Mutating a minibinder against a cohesin domain-containing protein

The target was a cohesin domain-containing protein from a Marinimicrobia bacterium, possibly a single domain of it: MRWIKAQSLLLLFVLLGCRIEVHEATYDNPFDLDANKEKGIIPPALIFSPSRVKTTVGGSATMNIFALEVSGVGGVHAQVNYDATKLSVTSVTAGSFFSSAQSPIFIYEDNNGTLDVYVSYLGPEITVSGTGDIAIVVFNAKASGEAVVRYTSQSELLGSNDVPIKLNGLGQGVVNAK

The starting design was a 73-residue minibinder: SSRELLVKVLLQVEGPTRQRIIAKFVENAVKNLVAKMPDDISNEKIAEIIRDRLDEKFKGKGIYVLSVEVQDQ

Here is the predicted structure of the unmutated complex.
């Protein structure tokens, strides 16, 4: 039998979870490694590229979910919070990070302020290493001002056989509309 | 009023070692759908809505919904 039963979801309703406020090590620019080191975030990491975008009210801003020096990735869950009073998601498409291998499953869900991106190979040993765009995200700027875009702690990368990959940091992005 | 539900989703997917991301998607998708449903909706209708959404998201991706069961807790 080549296909496998899926896990049942048993807990799904109201999470009594705790939030731990984490103080920022944020990347501003993925190609500026010295600036990243000064902020205390080093690879392997998930960041945004570009980390800051200027636009106008009613304009678009492209900000990619970006893997920085990661190794052996076969699965991704990127959960991104954004200010839905200032931004809406116009499109989400697969980035080129996975283009050198067999096409993975790519799914996203946008729920008015939370964007989830899921990428998974089904073959247990297929992995990709490097630096690049996991997903291309286009926002529309609904209101003026700075809107912060950040990964949540639910974000993770998985290696072969769903073994978690330790990340040293999760980046932050800003869309500024005038 | 809050309503505690147990939702069981059974999928047909290739490879158990690569199921974690699909499971995370299903868990979050179901949680978000249930949070938006009216309080008086039947469990059978909840299961139908969940199945329809998952079928849409898995279309053409080689993942098949075998069952969705919803139970009160």
């Amino acid at each position: 039998m080549r296909w496998i039963k899926a896990q049942s979801l048993l807990l799904l309703f109201v999470l009594l979870g705790c939030r731990i406020e984490v103080h920022e090590a944020t990347y501003d620019n993925p190609f500026d490694l010295d600036a990243n080191k000064e902020k205390g975030i080093i690879p392997p990491a998930l960041i945004f590229s570009p980390s800051r975008v200027k636009t106008t009210v009613g304009g678009s801003a492209t900000m990619n979910i970006f893997a920085l020096e990661v190794s052996g990735v076969g699965g991704v869950h990127a959960q991104v919070n954004y200010d839905a009073t200032k931004l809406s998601v116009t499109s989400v498409t697969a980035g080129s990070f996975f283009s050198s291998a067999q096409s993975p499953i790519f799914i996203y869900e946008d729920n008015n302020g939370t964007l989830d991106v899921y990428v998974s190979y089904l073959g247990p040993e297929i992995t990709v290493s490097g630096t690049g765009d996991i997903a291309i995200v286009v926002f529309n700027a609904k209101a003026s001002g700075e809107a912060v875009v950040r990964y949540t702690s639910q974000s993770e990368l998985l290696g072969s056989n769903d073994v978690p990959i330790k990340l040293n940091g999760l980046g932050q992005g800003v869309v500024n509309a005038k | 009023s809050s309503r505690e539900l147990l939702v069981k989703v059974l999928l047909q997917v290739e490879g158990p070692t690569r199921q974690r991301i699909i499971a995370k998607f299903v868990e979050n998708a179901v949680k978000n759908l249930v949070a938006k449903m009216p309080d008086d909706i039947s469990n059978e209708k909840i299961a139908e809505i969940i199945r329809d959404r998952l079928d849409e998201k898995f279309k053409g991706k080689g993942i098949y919904v075998l069952s969705v069961e919803v139970q009160d807790q």

The site lay mostly across the target's strands. On the binder's first helix, I21 nestled among target residues including V76, Y118 and L158, while F25 rested on target I107, E109 and Y118. Binder R20 and K24 formed salt bridges with target E156, and R53 and K57 on the second helix did the same with target E109. All structures and binding outcomes here were computed, not measured.

Each candidate was made from the working design, the best so far, and compared with it.

The first candidate, T17V with F25W, came out far behind the starting design in the prediction. Binder W25 kept the phenylalanine's neighbours and added a hydrogen bond to target E109, while V17 leaned on target L122. The binder also shifted, so the larger ring may have fitted poorly, though neither mutation was tested alone.

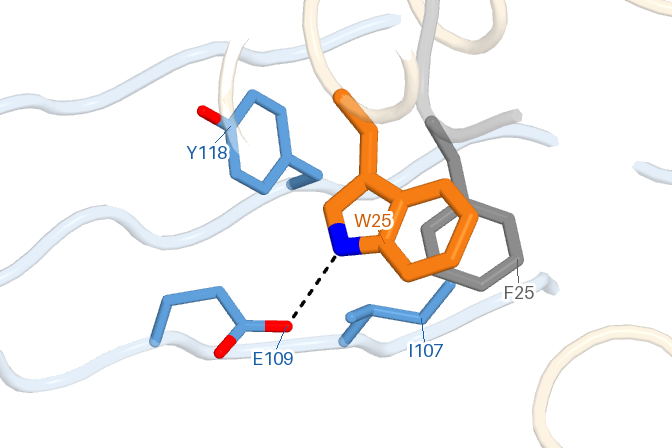
Binder F25W beside target I107, E109 and Y118, with the old side chain gray, the new one orange and target residues blue. The close-ups each come from a single predicted structure, whose polar contacts are dashed; the text counts only contacts that most of the models share.

L11S with Q12N also fell far behind. Neither position, both on the binder's first strand, had held a steady target contact, yet the candidate could not be placed reliably. Serine and asparagine favor strands less than the residues they replaced, so the binder's own fold may have suffered.

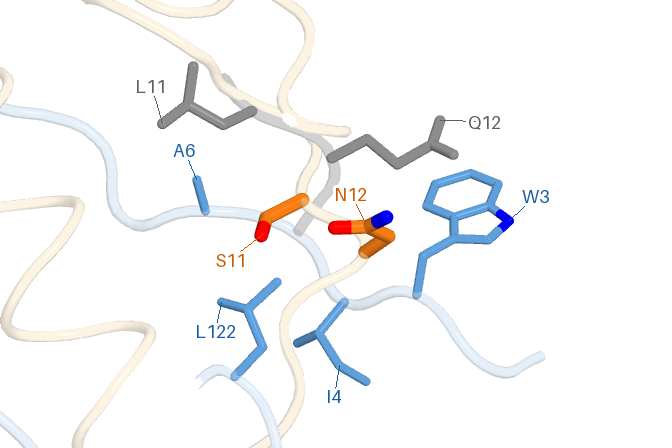
Binder L11S and Q12N, overlaid on the earlier pose, near target W3, I4, A6 and L122.

The prediction put E27V with K57Y behind. Binder K57 had paired with target E109 and hydrogen-bonded to the backbone of target Y108. Tyrosine touched target I107 and hydrogen-bonded to E109, but offered no positive charge, and binder R53 lost its salt bridge too. These losses plausibly outweighed the new contact between binder V27 and target V14.

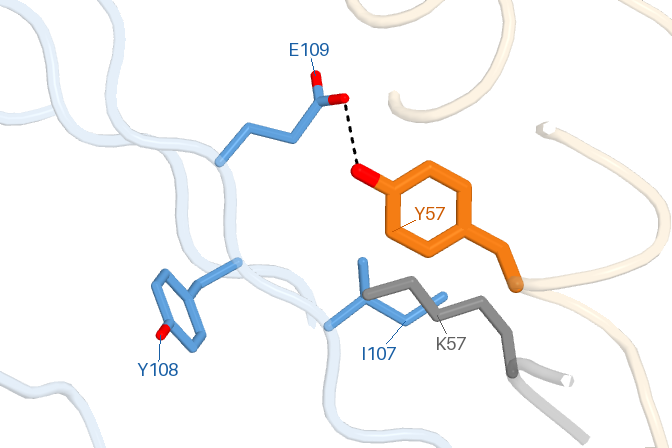
Binder K57Y with target I107, Y108 and E109.

E14D with V30F came out about level. In a binder loop, E14 had only grazed target I4 and L122, and the shorter aspartate held no lasting contact. Binder position 30 stayed clear of the target with either side chain. The pose moved, trading some contacts at binder R18 for others at P16 and T17, and the mutations were not kept.

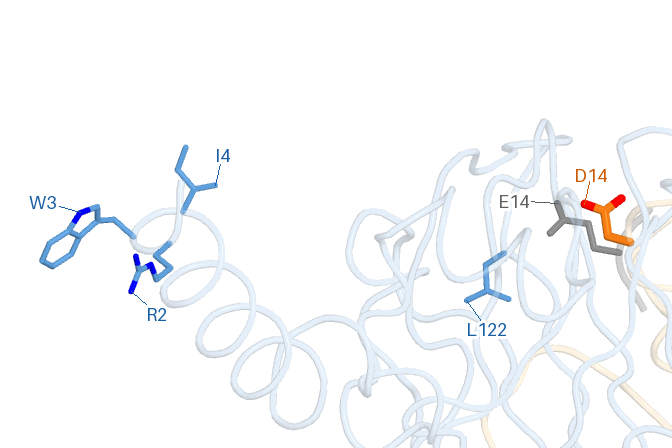
Binder E14D near target R2, W3, I4 and L122.

A candidate carrying V7Y and F25E landed far behind, and no dependable pose emerged for it. Binder V7 had only brushed target L12, whereas F25 had covered target I107 and Y118. Glutamate would remove that aromatic packing and put a negative charge beside target E109, a likely explanation, although V7Y may have contributed.

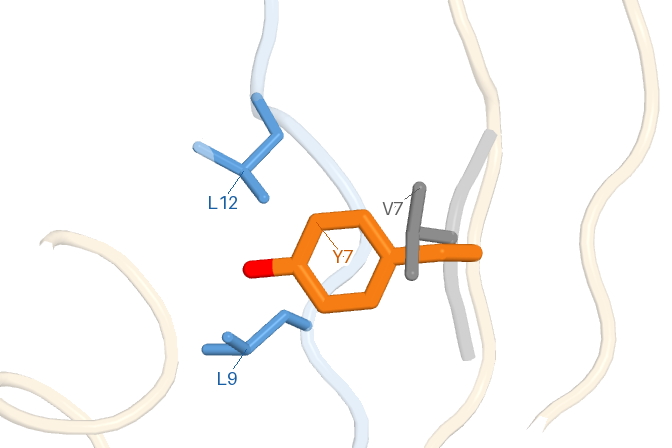
Binder V7Y, overlaid on the earlier pose, near target L9 and L12.

R3N with K57F came out behind in the prediction. Binder position 3 made no stable contact before or after. Phenylalanine at 57 could form neither the lysine's salt bridge nor its hydrogen bond, and it scarcely reached target I107 and E109. The pose shifted and binder R53 again lost its salt bridge, suggesting that an aromatic ring was a poor substitute beside this acidic residue.

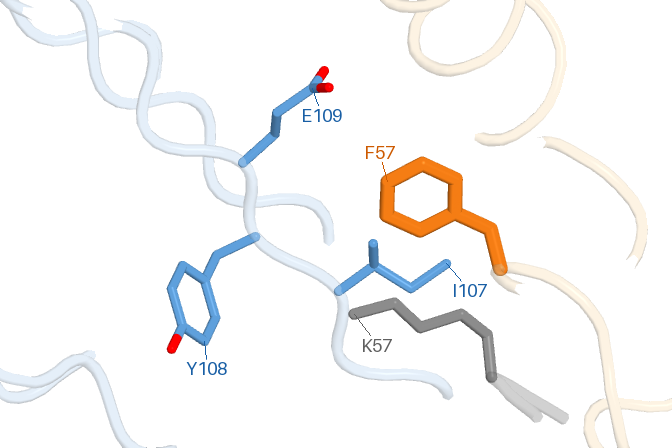
Binder K57F with target I107, Y108 and E109.

E4P with R53H came out far ahead and became the working design. Binder position 4, in a loop, had no steady target contact in either form, and H53 replaced the arginine's salt bridge to target E109 with a hydrogen bond. These contacts did not explain so large a gain. Proline might have stiffened the loop, but the credit could not be divided between the mutations.

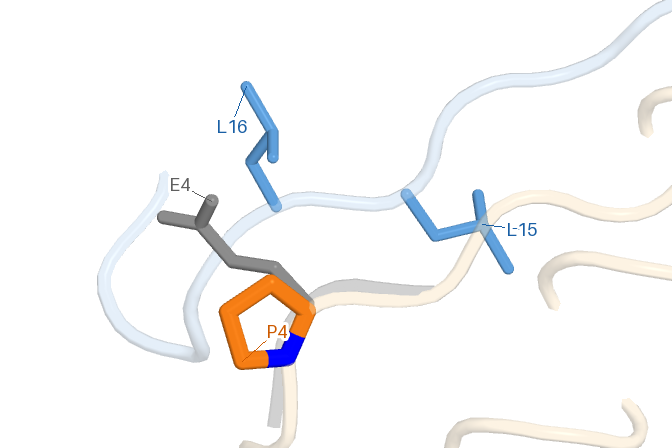
Binder E4P near target L15 and L16, with the old binder overlaid on the new pose.

Against this new working design, T17N with Q19I finished roughly even and was set aside. Binder position 17 gave up a faint touch on target L122, while I19 gained nonpolar contact with target L10 as the pose moved. Its hydrogen bond to target D162 survived, as one made through the backbone can when a side chain changes.

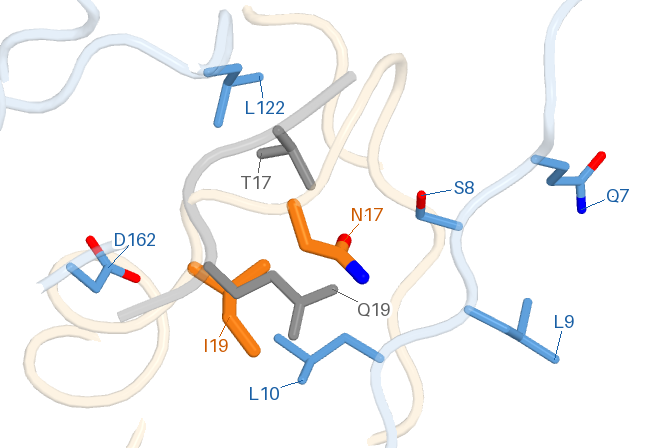
Binder Q19I and T17N among target Q7, S8, L9, L10, L122 and D162.

Pairing V7M with R20L left the candidate far behind. Binder position 7 stayed off the target. L20 preserved the arginine's packing against target L158 and D162 and its backbone hydrogen bond, but the salt bridge to target E156 disappeared and the pose shifted. The missing charge was a plausible cause, though an effect of methionine on the binder itself could not be excluded.

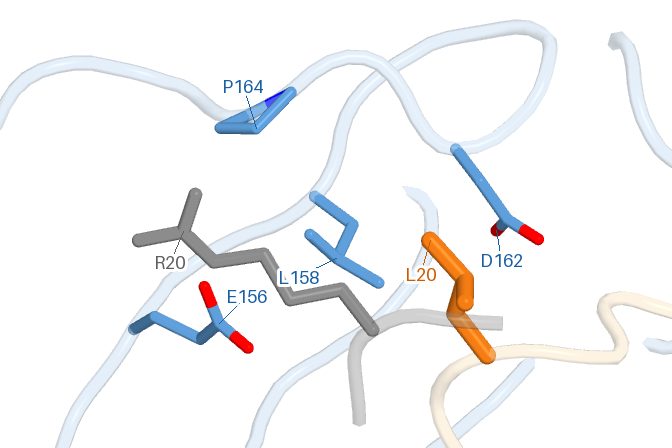
Binder R20L with target E156, L158, D162 and P164.

V13G with K24W fell behind in the prediction. Binder K24 had hydrogen-bonded to target H77 and the backbone of Q154, besides pairing with E156. Tryptophan kept only the packing on H77, which suggested that this polar patch suited a flexible, charged amine. Glycine at binder position 13 also removed a contact with target L122, so either mutation could have mattered.

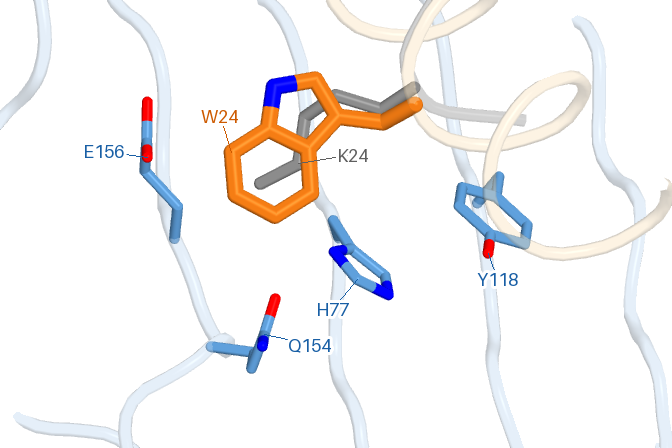
Binder K24W with target H77, Y118, Q154 and E156.

The combination of K57R and K61M came out far behind. Binder R57 still paired with target E109, but lost the lysine's packing there and its hydrogen bond to the target Y108 backbone. Binder M61 touched target I107, where lysine had also reached I105, and the pose moved. Keeping a positive charge at 57 was not enough in this pair, perhaps because side-chain shape mattered too.

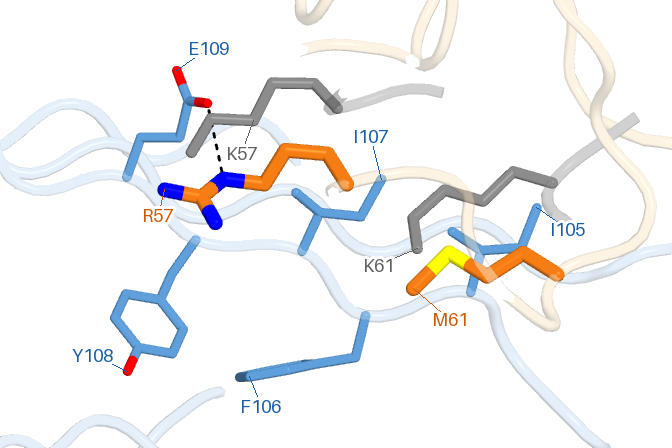
Binder K57R and K61M along target I105 through E109.

K8Q with R18L came out ahead in the prediction, and both mutations joined the working design. Binder R18 had hydrogen-bonded to the target backbone at G74, I126 and G159, whereas leucine rested against the nonpolar target L122. The pose shifted, and the binder's first strand gained contacts: Q8 met target F13, binder L10 met target L11, and binder L11 met target L12. This wider hydrophobic packing may have outweighed the lost hydrogen bonds, though neither mutation was isolated.

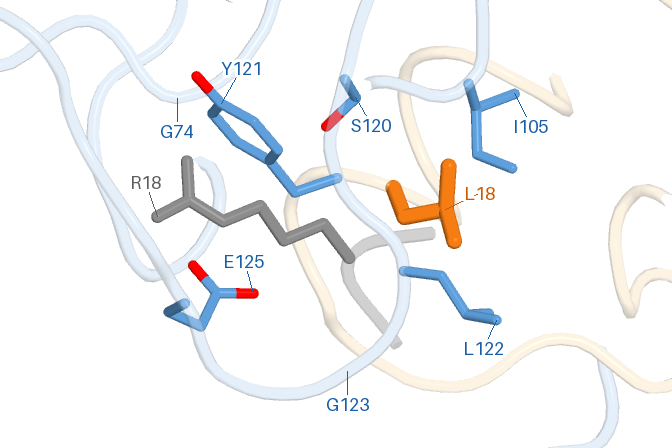
Binder R18L with target residues including G74, Y121, L122 and E125.

E14D with T17Y dropped behind the updated working design. Binder T17 had tucked against target G74 and L158, hydrogen-bonding to E125 and the backbone of G159, N161 and D162. Tyrosine merely skimmed target L122, and binder D14 lost the glutamate's contact with target S8. The bulky ring may have displaced the binder, since its L11, P16 and L18 lost contacts as well.

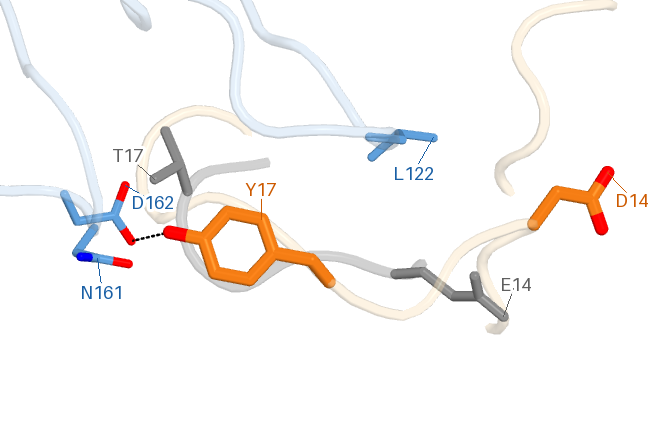
Binder T17Y and E14D near target L122, N161 and D162, with the old binder overlaid on the new pose.

The prediction placed E27Q with L66F about level, so the working design stood. Binder position 27 went from lying against target V14 to grazing K5 and A6, and binder F66 reached target M1. The pose shifted and the first strand's packing on target L11, L12 and F13 was lost at no clear cost, a reason for caution about how much it contributed.

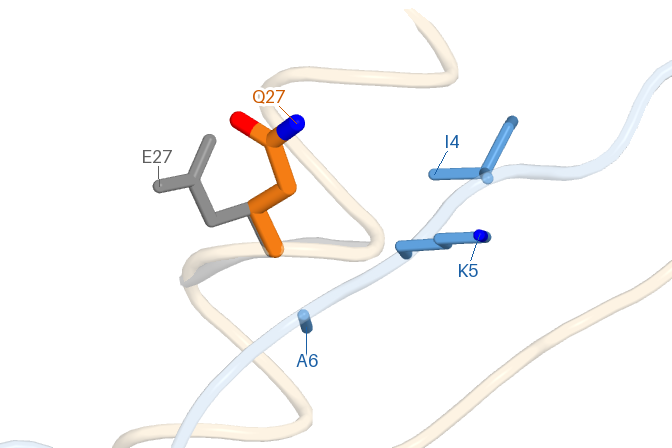
Binder E27Q near target I4, K5 and A6, with the old binder overlaid on the new pose.

T17V with Q19E likewise came out about even and was not carried forward. Binder V17 gave up the threonine's hydrogen bonds and settled against target L122. Binder E19 stayed on target L10, exchanging a hydrogen bond to target Q7 for a backbone one to target D162. The threonine's polar network therefore seemed replaceable, and its loss alone was unlikely to explain the T17Y candidate.

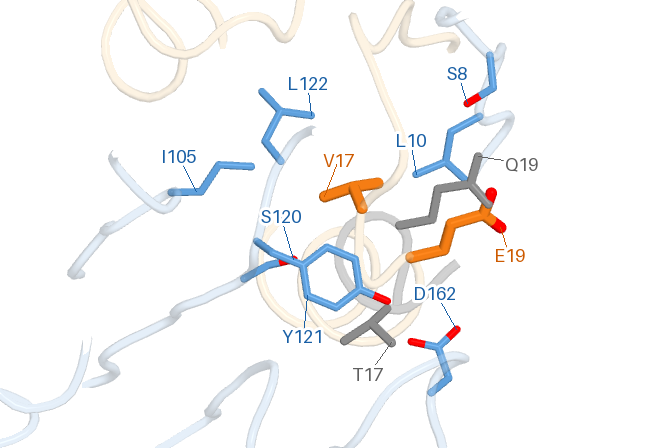
Binder T17V and Q19E near target L10, L122 and D162, with the old binder overlaid on the new pose.

The best design overall carried E4P, K8Q, R18L and R53H, and came out far ahead of the start with a confidently predicted interface: SSRPLLVQVLLQVEGPTLQRIIAKFVENAVKNLVAKMPDDISNEKIAEIIRDHLDEKFKGKGIYVLSVEVQDQ

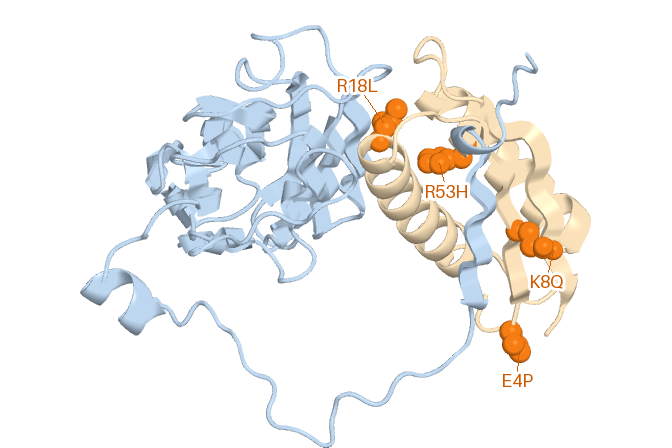
The final complex, with the target pale blue, the binder pale orange and side chains that differ from the start as orange spheres.

Against this target, the predictions favored a nonpolar centre with polar partners around it. In the best design, binder I21 sat against target V76, Y118 and L158, and binder F25, F58, K61 and I63 covered target I105 and I107. The binder's first strand also paired backbone to backbone with the target between S8 and V14, although contacts with that segment varied among candidates. Binder P4 with H53, and Q8 with L18, were favored as pairs.

Around that centre, the predictions favored lysine at binder position 24 for target H77 and E156, and lysine at 57 for target E109 and the Y108 backbone. They also favored keeping binder R20, even though its salt bridge was absent from the final pose. The changes to avoid, each seen only alongside another mutation, were glutamate or tryptophan at binder position 25, aromatic rings at 17, 24 or 57, leucine at 20, K57R with K61M, and L11S with Q12N in the first strand.